Reshaping an antibody's interface with a KaiB domain-containing protein

The starting design is an antibody Fv that lies against the strands and a neighboring helix of its target, a bacterial KaiB domain-containing protein. All structures and outcomes here are computed predictions, not laboratory measurements.

Target: MSKKPRDKTATYDRALAKADAQVYVLRLCISGMTPRSRAALVNLKKICETYLKGQYQLEVIDLYQQPGLAAKHQILATPTLLKTVPPPLRRLIGDLSDTTGSLRRLGVSVETKAT

Starting design: VH: EVQLVQSGPELKKPGASVKVSCKASGYNIMFNQVNWVRQAPGQGLEWMGWILGIFDSTTYADDFKGRFVFSLDTSVSTAYLQISSLKAEDTAVYYCERHIPPDNWGQGTLVTVSS VL: DIQVTQSPSSLSASVGDRVTITCITSTDVRTALNWYQQKPGKVPKLLISGASTLEPGVPSRFSGSGSGTDFTLTISSLQPEDVATYYCLQNTNRLFTFGQGTKVEIK

Co-folded model of the target and the binder:
Amino acid sequence: MSKKPRDKTATYDRALAKADAQVYVLRLCISGMTPRSRAALVNLKKICETYLKGQYQLEVIDLYQQPGLAAKHQILATPTLLKTVPPPLRRLIGDLSDTTGSLRRLGVSVETKAT
Amino acid sequence: EVQLVQSGPELKKPGASVKVSCKASGYNIMFNQVNWVRQAPGQGLEWMGWILGIFDSTTYADDFKGRFVFSLDTSVSTAYLQISSLKAEDTAVYYCERHIPPDNWGQGTLVTVSS
Amino acid sequence: DIQVTQSPSSLSASVGDRVTITCITSTDVRTALNWYQQKPGKVPKLLISGASTLEPGVPSRFSGSGSGTDFTLTISSLQPEDVATYYCLQNTNRLFTFGQGTKVEIK
Repeated sequence: MSKKPRDKTATYDRALAKADAQVYVLRLCISGMTPRSRAALVNLKKICETYLKGQYQLEVIDLYQQPGLAAKHQILATPTLLKTVPPPLRRLIGDLSDTTGSLRRLGVSVETKAT
Repeated sequence: EVQLVQSGPELKKPGASVKVSCKASGYNIMFNQVNWVRQAPGQGLEWMGWILGIFDSTTYADDFKGRFVFSLDTSVSTAYLQISSLKAEDTAVYYCERHIPPDNWGQGTLVTVSS
Repeated sequence: DIQVTQSPSSLSASVGDRVTITCITSTDVRTALNWYQQKPGKVPKLLISGASTLEPGVPSRFSGSGSGTDFTLTISSLQPEDVATYYCLQNTNRLFTFGQGTKVEIK
């Protein structure tokens, strides 16, 4: 049995828990820390912490360390973001700089009213 | 190929501190969520929290806020659990775990706290 | 916090029996529920992820079902090597919760 805090973040957290419990399982495939891969990581952090906070599980795969995973995941270019959960599988090639497009391709609904 | 190897058993007195290590091989430890799980003798599994180095993100379950601190040292590919002000009820096996399937568990570290 | 109630706490069954273990969550977790097996003296092992996805190398007699709040792990024909404690884990949000475990024994 949990005790709910009384502040503005408690109201926001309550709305998130009520509206969406969907977890996103994400894998970002890179080939070393190139400028484009660093940009993908920055953009992915923004996506995850702004739009998927509390709703993601992430690993980063460096194909120089785990080269067999390129074939396993059918990775043709890096960086590439894989979403395996929820179905269907999505592959987003590139640095994720188009935030709105990336969210749409991931199937993430953004219905937050901006002021 | 992925391995998590933990430090050996510890015998401590109440009030002392302990630092359990979890060395990762086969991948960059900052790239994957590291969970910590406790199992007291004869008891069930208890999730303590996780750390994700690439996003500088740490989460603790409520019962583990305070005396329990997760950290990473990426130069030696190692995650740490530090427990301060040890109590007898901290006696348990502590596991590190790489969560995204396929999962990987460290072998566990027995920490015994007795007078 | 999401509460997870696992039942039964223990059971004893014969080789070949169908065994069913349930987990109920306090809120809708969609399919974010894993099942783990822990044999005596061993580290836990993931059997089922995402409520129903059988992990590689896990015998096909294991299956998972359910979504939302009610989840089931089924062993279609219990074998001697299945003696273990089984745990569910809800892994939504940033906070995870294990069930208290189900100890399975052979009669």

The prefixes H: and L: mark the binder's heavy and light chains, and target residues have no prefix. Numbering is sequential along each chain.

H:F31 rests against I30 and V60 and shares a backbone hydrogen bond with V60. H:N32 hydrogen-bonds to E59, which also forms a salt bridge with H:R98, while H:I100 lies along Q57, L58 and E59. CDR-H2 covers the helix around L41 and K45, and the light chain reaches A21, Q22, G54 and Q57. Each trial modifies the best design so far, called the parent.

Trial 1 pairs H:F31W, at the ring touching I30 and V60, with L:T92N, where threonine grazes A21, V23 and G54. The prediction is a large impairment. Tryptophan keeps the backbone bond but exchanges I30 for M33 and D62, and asparagine brushes only V23. The larger ring may fit poorly, though neither substitution is tested alone.

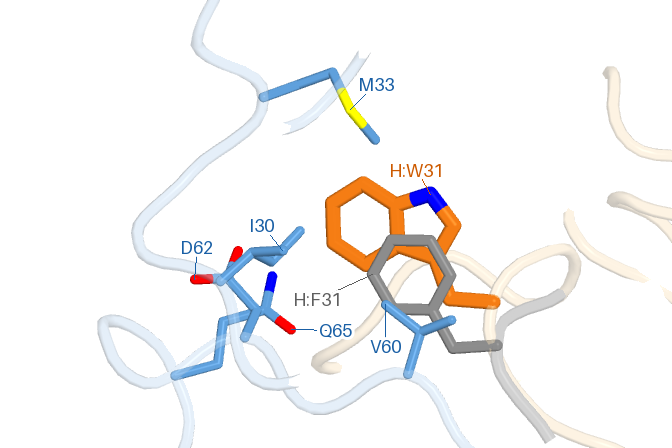
H:F31W near I30, M33, V60 and D62, with the old side chain gray, the new one orange and target residues blue. These views use one predicted model apiece and draw its polar contacts as dashes; the text counts only contacts that most of the models share.

Trial 2, H:H99S/L:N91H, replaces a histidine that skims Q57 and an asparagine whose backbone bonds to it. Against the parent, predicted binding is a tie, so the parent stays. L:H91 leans on Q57 without the bond, and L:A32 meets V23. Added packing may offset the lost polar contact.

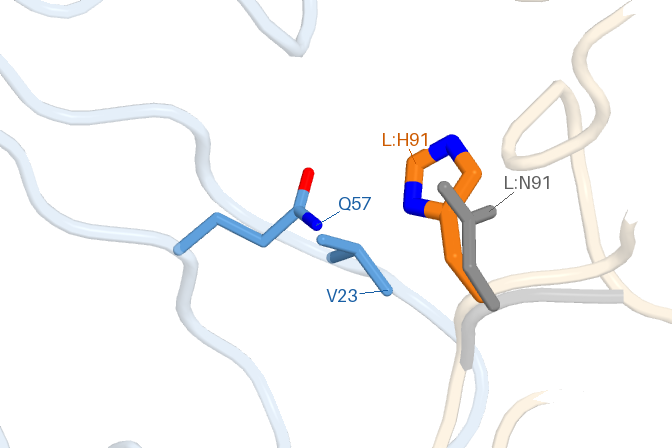
L:N91H beside V23 and Q57.

Trial 3 is H:L52F/H:I54L/H:F55M/L:N93P. H:L52 touches L58, H:I54 touches L41, and H:F55 spans L44, K45, C48, Y56 and L58. L:N93 grazes V23 and G54. The computed binding call is a gain, making this the parent.

H:F52 keeps L58, H:L54 holds L41 and takes over a backbone hydrogen bond to K45, and H:M55 lies on K45, E49 and Y56. L:P93 settles against V23, G54, Q55 and Y56. Proline may stiffen its loop while broadening contact, but the gain belongs to the four substitutions together.

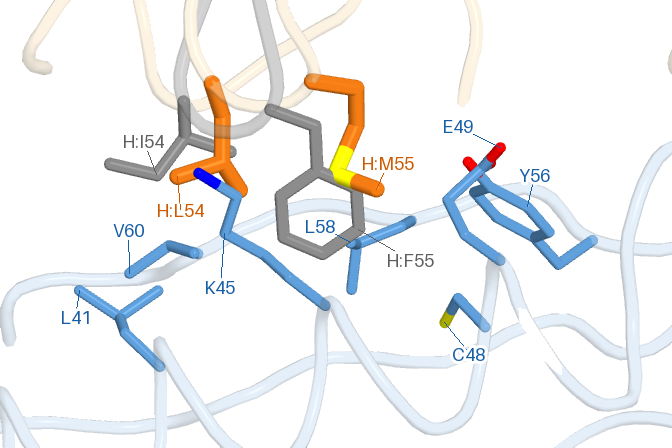
H:F55M and H:I54L around L41, K45, E49 and Y56.

Trial 4 makes H:N28T/L:R30N. In this parent, H:N28 only brushes Q65, while L:R30 touches A21 and hydrogen-bonds to Q22 and the K18 backbone. Modelled engagement intensifies, and both substitutions carry forward. Threonine hydrogen-bonds to Q65, L:N30 keeps just the Q22 bond, and H:L54 gains L58. The long, flexible arginine may have contributed less than its contacts suggested.

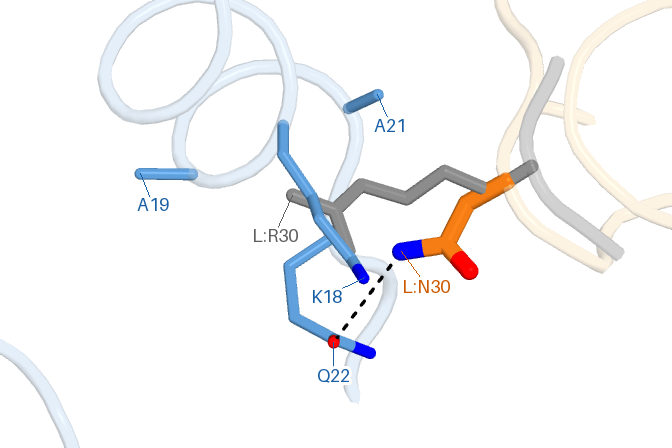
L:R30N near K18, A21 and Q22.

Trial 5, H:F31W/H:N32S/H:P102R/L:E55Q, changes the ring on I30 and V60, the asparagine on E59, and two residues without steady target contact. The variant is expected to be an inferior binder. Tryptophan again loses I30, serine bonds to E59 but no longer packs there, and H:R102 approaches the likewise positive K72. Poorer fit and repulsion could both contribute.

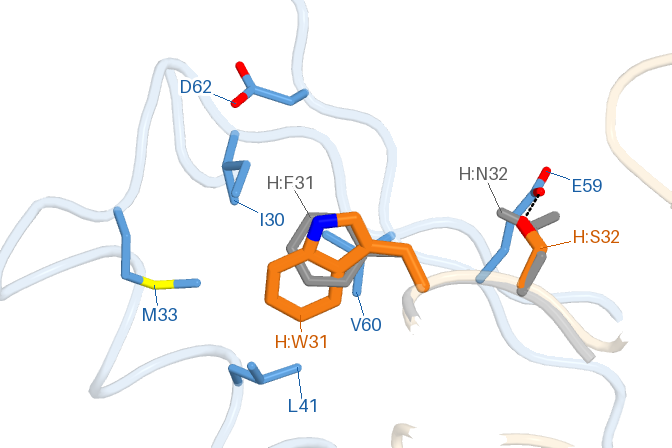
H:F31W and H:N32S around I30, M33, E59 and V60.

Trial 6 is H:F31L/H:Q33P/H:P101D/L:P93T. Besides the ring on I30 and V60, it replaces a glutamine with no steady contact, a proline whose backbone bonds to R27, and the proline on V23 and G54 through Y56. Predicted association is disfavored relative to the parent.

Aspartate forms salt bridges with R27 and K72, and threonine adds a bond to the G54 backbone. However, aspartate also sits near the negative E59, which loses its bonds to H:N32 and H:R98, and leucine gives up I30 and the V60 backbone bond. The new polar contacts apparently cannot repay these losses.

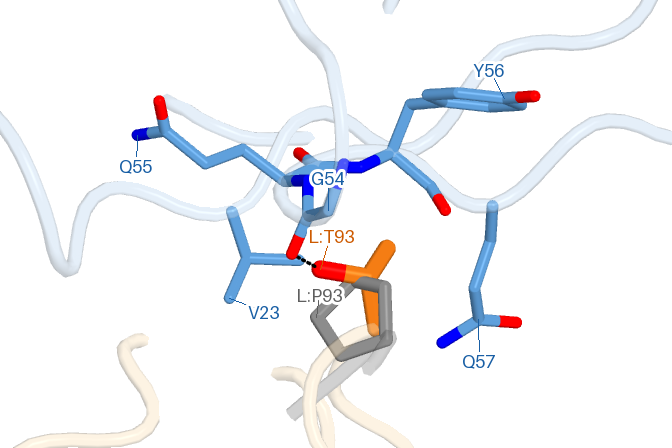
L:P93T beside V23, G54, Q55 and Y56.

Trial 7, H:Y27L/L:N91Y, alters a tyrosine skimming Q65 and Q66 and the asparagine bonded to Q57. The modelled result is a probable wash, and the parent remains. The leucine backbone bonds to Q65 and L:Y91 moves onto V23, but H:N32 loses its E59 bond and H:I100 leaves L58. Gains and losses seem to cancel.

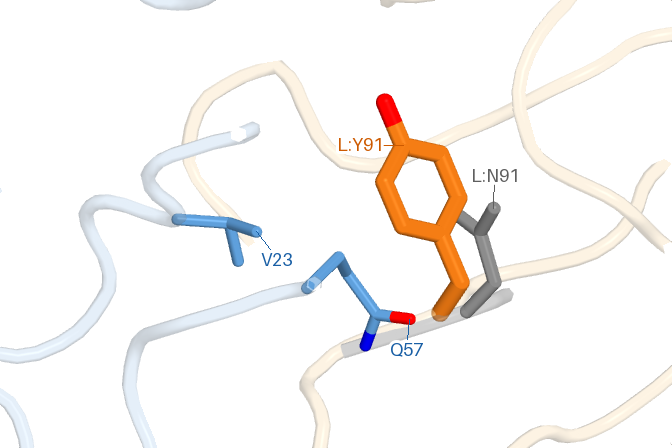
L:N91Y with V23 and Q57.

Trial 8, H:N32K/H:F52V, replaces partners of E59 and L58, respectively. In predicted binding, the parent has a large advantage. Lysine forms a salt bridge with E59, but the pose shifts, H:R98 loses its own bridge, and H:I100 leaves L58 and E59. Valine makes no lasting contact. Lysine may compete with arginine for E59, while valine is probably too short to reach L58.

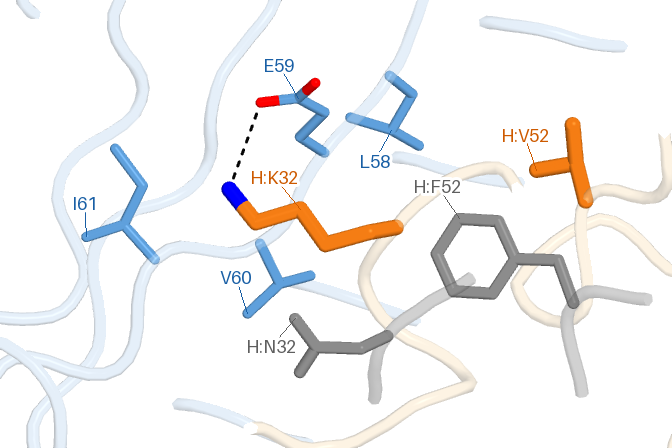
H:N32K and H:F52V near L58, E59 and V60.

Trial 9 makes H:Y27P/L:D28R, where tyrosine lightly touches Q65 and Q66 and aspartate grazes A21. The computed call is a loss. Proline presses on Q65 and arginine brushes D20, but H:T28 loses its Q65 bond, and H:F31 loses I30 and its V60 backbone bond. Proline's constrained backbone may distort CDR-H1.

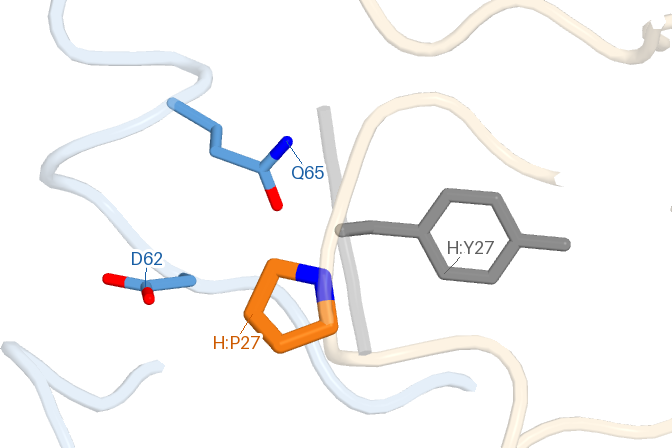
H:Y27P near D62 and Q65, with the old binder laid onto the new pose.

Trial 10, H:Q33P/H:H99G, changes a glutamine with no steady contact and the histidine skimming Q57. Predicted engagement strengthens, and this becomes the parent. Proline only grazes L58, and glycine E59. The backbone bond to R27 passes from H:P101 to H:I100, L:P93 gains Q57, and H:L54 leaves L58. The new residues' own contacts do not explain the gain, which may come from altered loop shape.

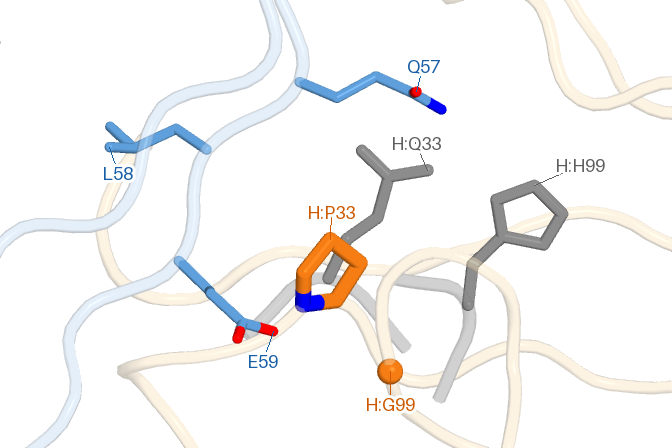
H:H99G and H:Q33P beside Q57, L58 and E59.

Trial 11, H:Y27N/H:F31K, removes the ring near Q65 and Q66 and the ring on I30 and V60. The variant is predicted to be a far inferior binder. It cannot be placed reliably on the target, so its contacts are unknown. A charged lysine plausibly suits the nonpolar I30 and V60 poorly.

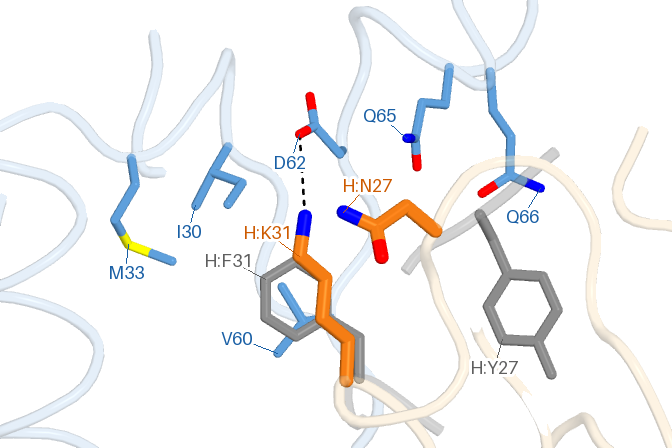
H:F31K and H:Y27N with I30, V60, Q65 and Q66.

Trial 12, H:Y27W/L:T27S, changes the tyrosine by Q65 and Q66 and a threonine without lasting contact. Modelled association is disfavored relative to the parent. Tryptophan merely brushes Q65, serine finds no partner, and H:I100 loses its bond to R27. Local contacts offer little explanation, so the effect may be indirect.

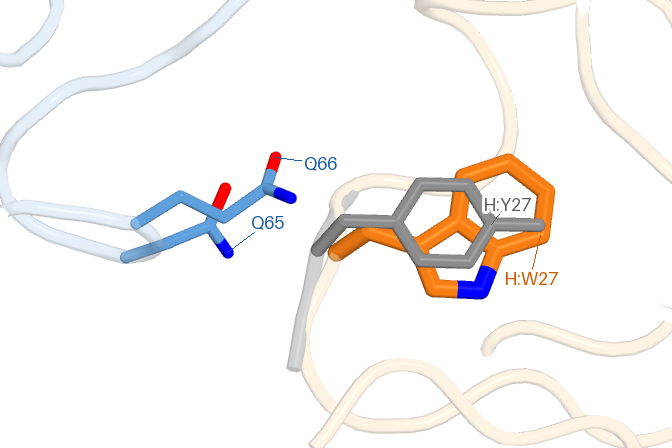
H:Y27W near Q65 and Q66.

Trial 13, H:N32S/L:P93V, replaces the asparagine on E59 and the proline on V23 and Q55 through Q57. The prediction is about even, leaving the parent in place. Serine retains the E59 hydrogen bond, and valine covers V23 and G54 through Y56. Each seems to preserve its predecessor's main role.

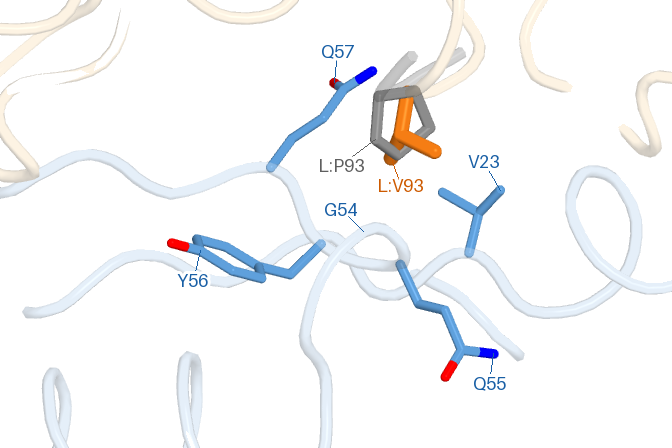
L:P93V beside V23 and G54 through Q57.

Trial 14, H:F31I/H:M55I, changes the ring on I30 and V60 and the methionine on K45 and E49. Computed binding favors the parent by a wide margin. No dependable pose emerges to explain why. Isoleucine branches close to the backbone and may imitate neither a flat ring nor a flexible methionine.

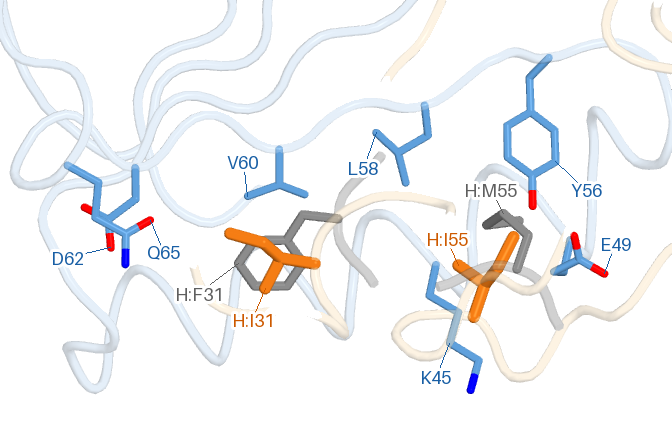
H:F31I and H:M55I with K45, E49 and V60.

Trial 15, H:F31L/H:I100L, replaces the same ring and the isoleucine along Q57, L58 and E59. The predicted binding call is a loss. H:L100 adds packing on V25 and R27, while H:L31 trades I30 for L41 and H:N32 loses its E59 bond. Leaving I30 is again a plausible cost, although the two substitutions cannot be separated.

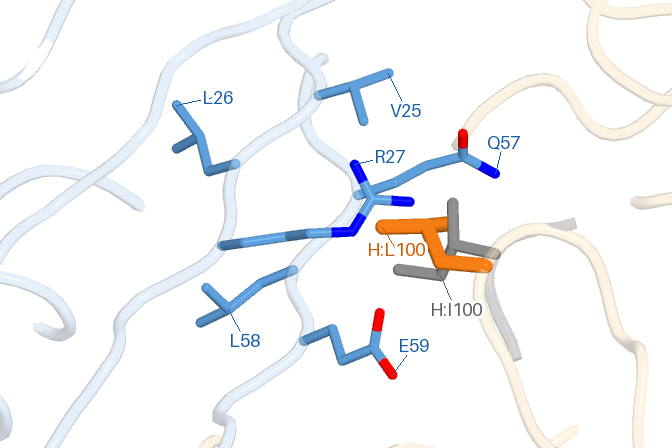
H:I100L near V25, R27, Q57, L58 and E59.

The best design comes from trial 10 and is predicted to bind far better than the start. It carries H:N28T/H:Q33P/H:L52F/H:I54L/H:F55M/H:H99G/L:R30N/L:N93P.

Final design: VH: EVQLVQSGPELKKPGASVKVSCKASGYTIMFNPVNWVRQAPGQGLEWMGWIFGLMDSTTYADDFKGRFVFSLDTSVSTAYLQISSLKAEDTAVYYCERGIPPDNWGQGTLVTVSS VL: DIQVTQSPSSLSASVGDRVTITCITSTDVNTALNWYQQKPGKVPKLLISGASTLEPGVPSRFSGSGSGTDFTLTISSLQPEDVATYYCLQNTPRLFTFGQGTKVEIK

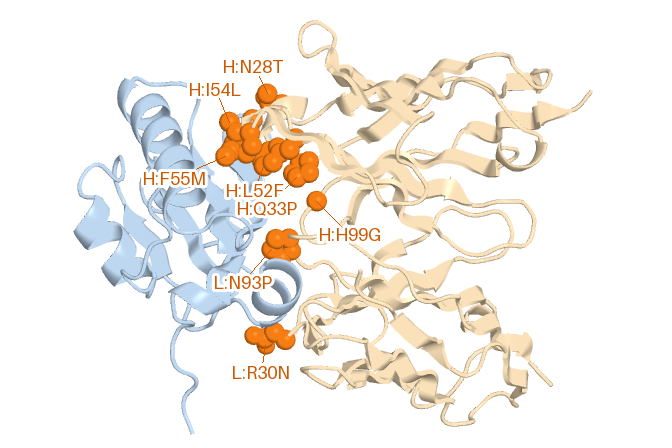
The final complex, with the target pale blue, the binder pale orange and side chains that differ from the start as orange spheres.

The predictions favor a binder centered on the target strand from Q57 to V60. They favor H:F31 against I30 and V60, with its backbone bond intact: every variant replacing it fares worse, though always alongside other substitutions. E59 is best served by H:R98 and a small hydrogen-bonding neighbor such as H:N32, with the nonpolar H:F52 and H:I100 covering L58.

Around this center, the favored design places H:L54 and the flexible H:M55 on the helix, the small polar H:T28 at Q65, and a compact nonpolar residue, L:P93 or valine, by V23 and Y56. H:P33 and H:G99 help as a pair, probably through loop shape. The predictions argue against new charges crowding E59, a short side chain replacing H:F52, proline replacing H:Y27, and extra peripheral contacts bought at the expense of the central strand.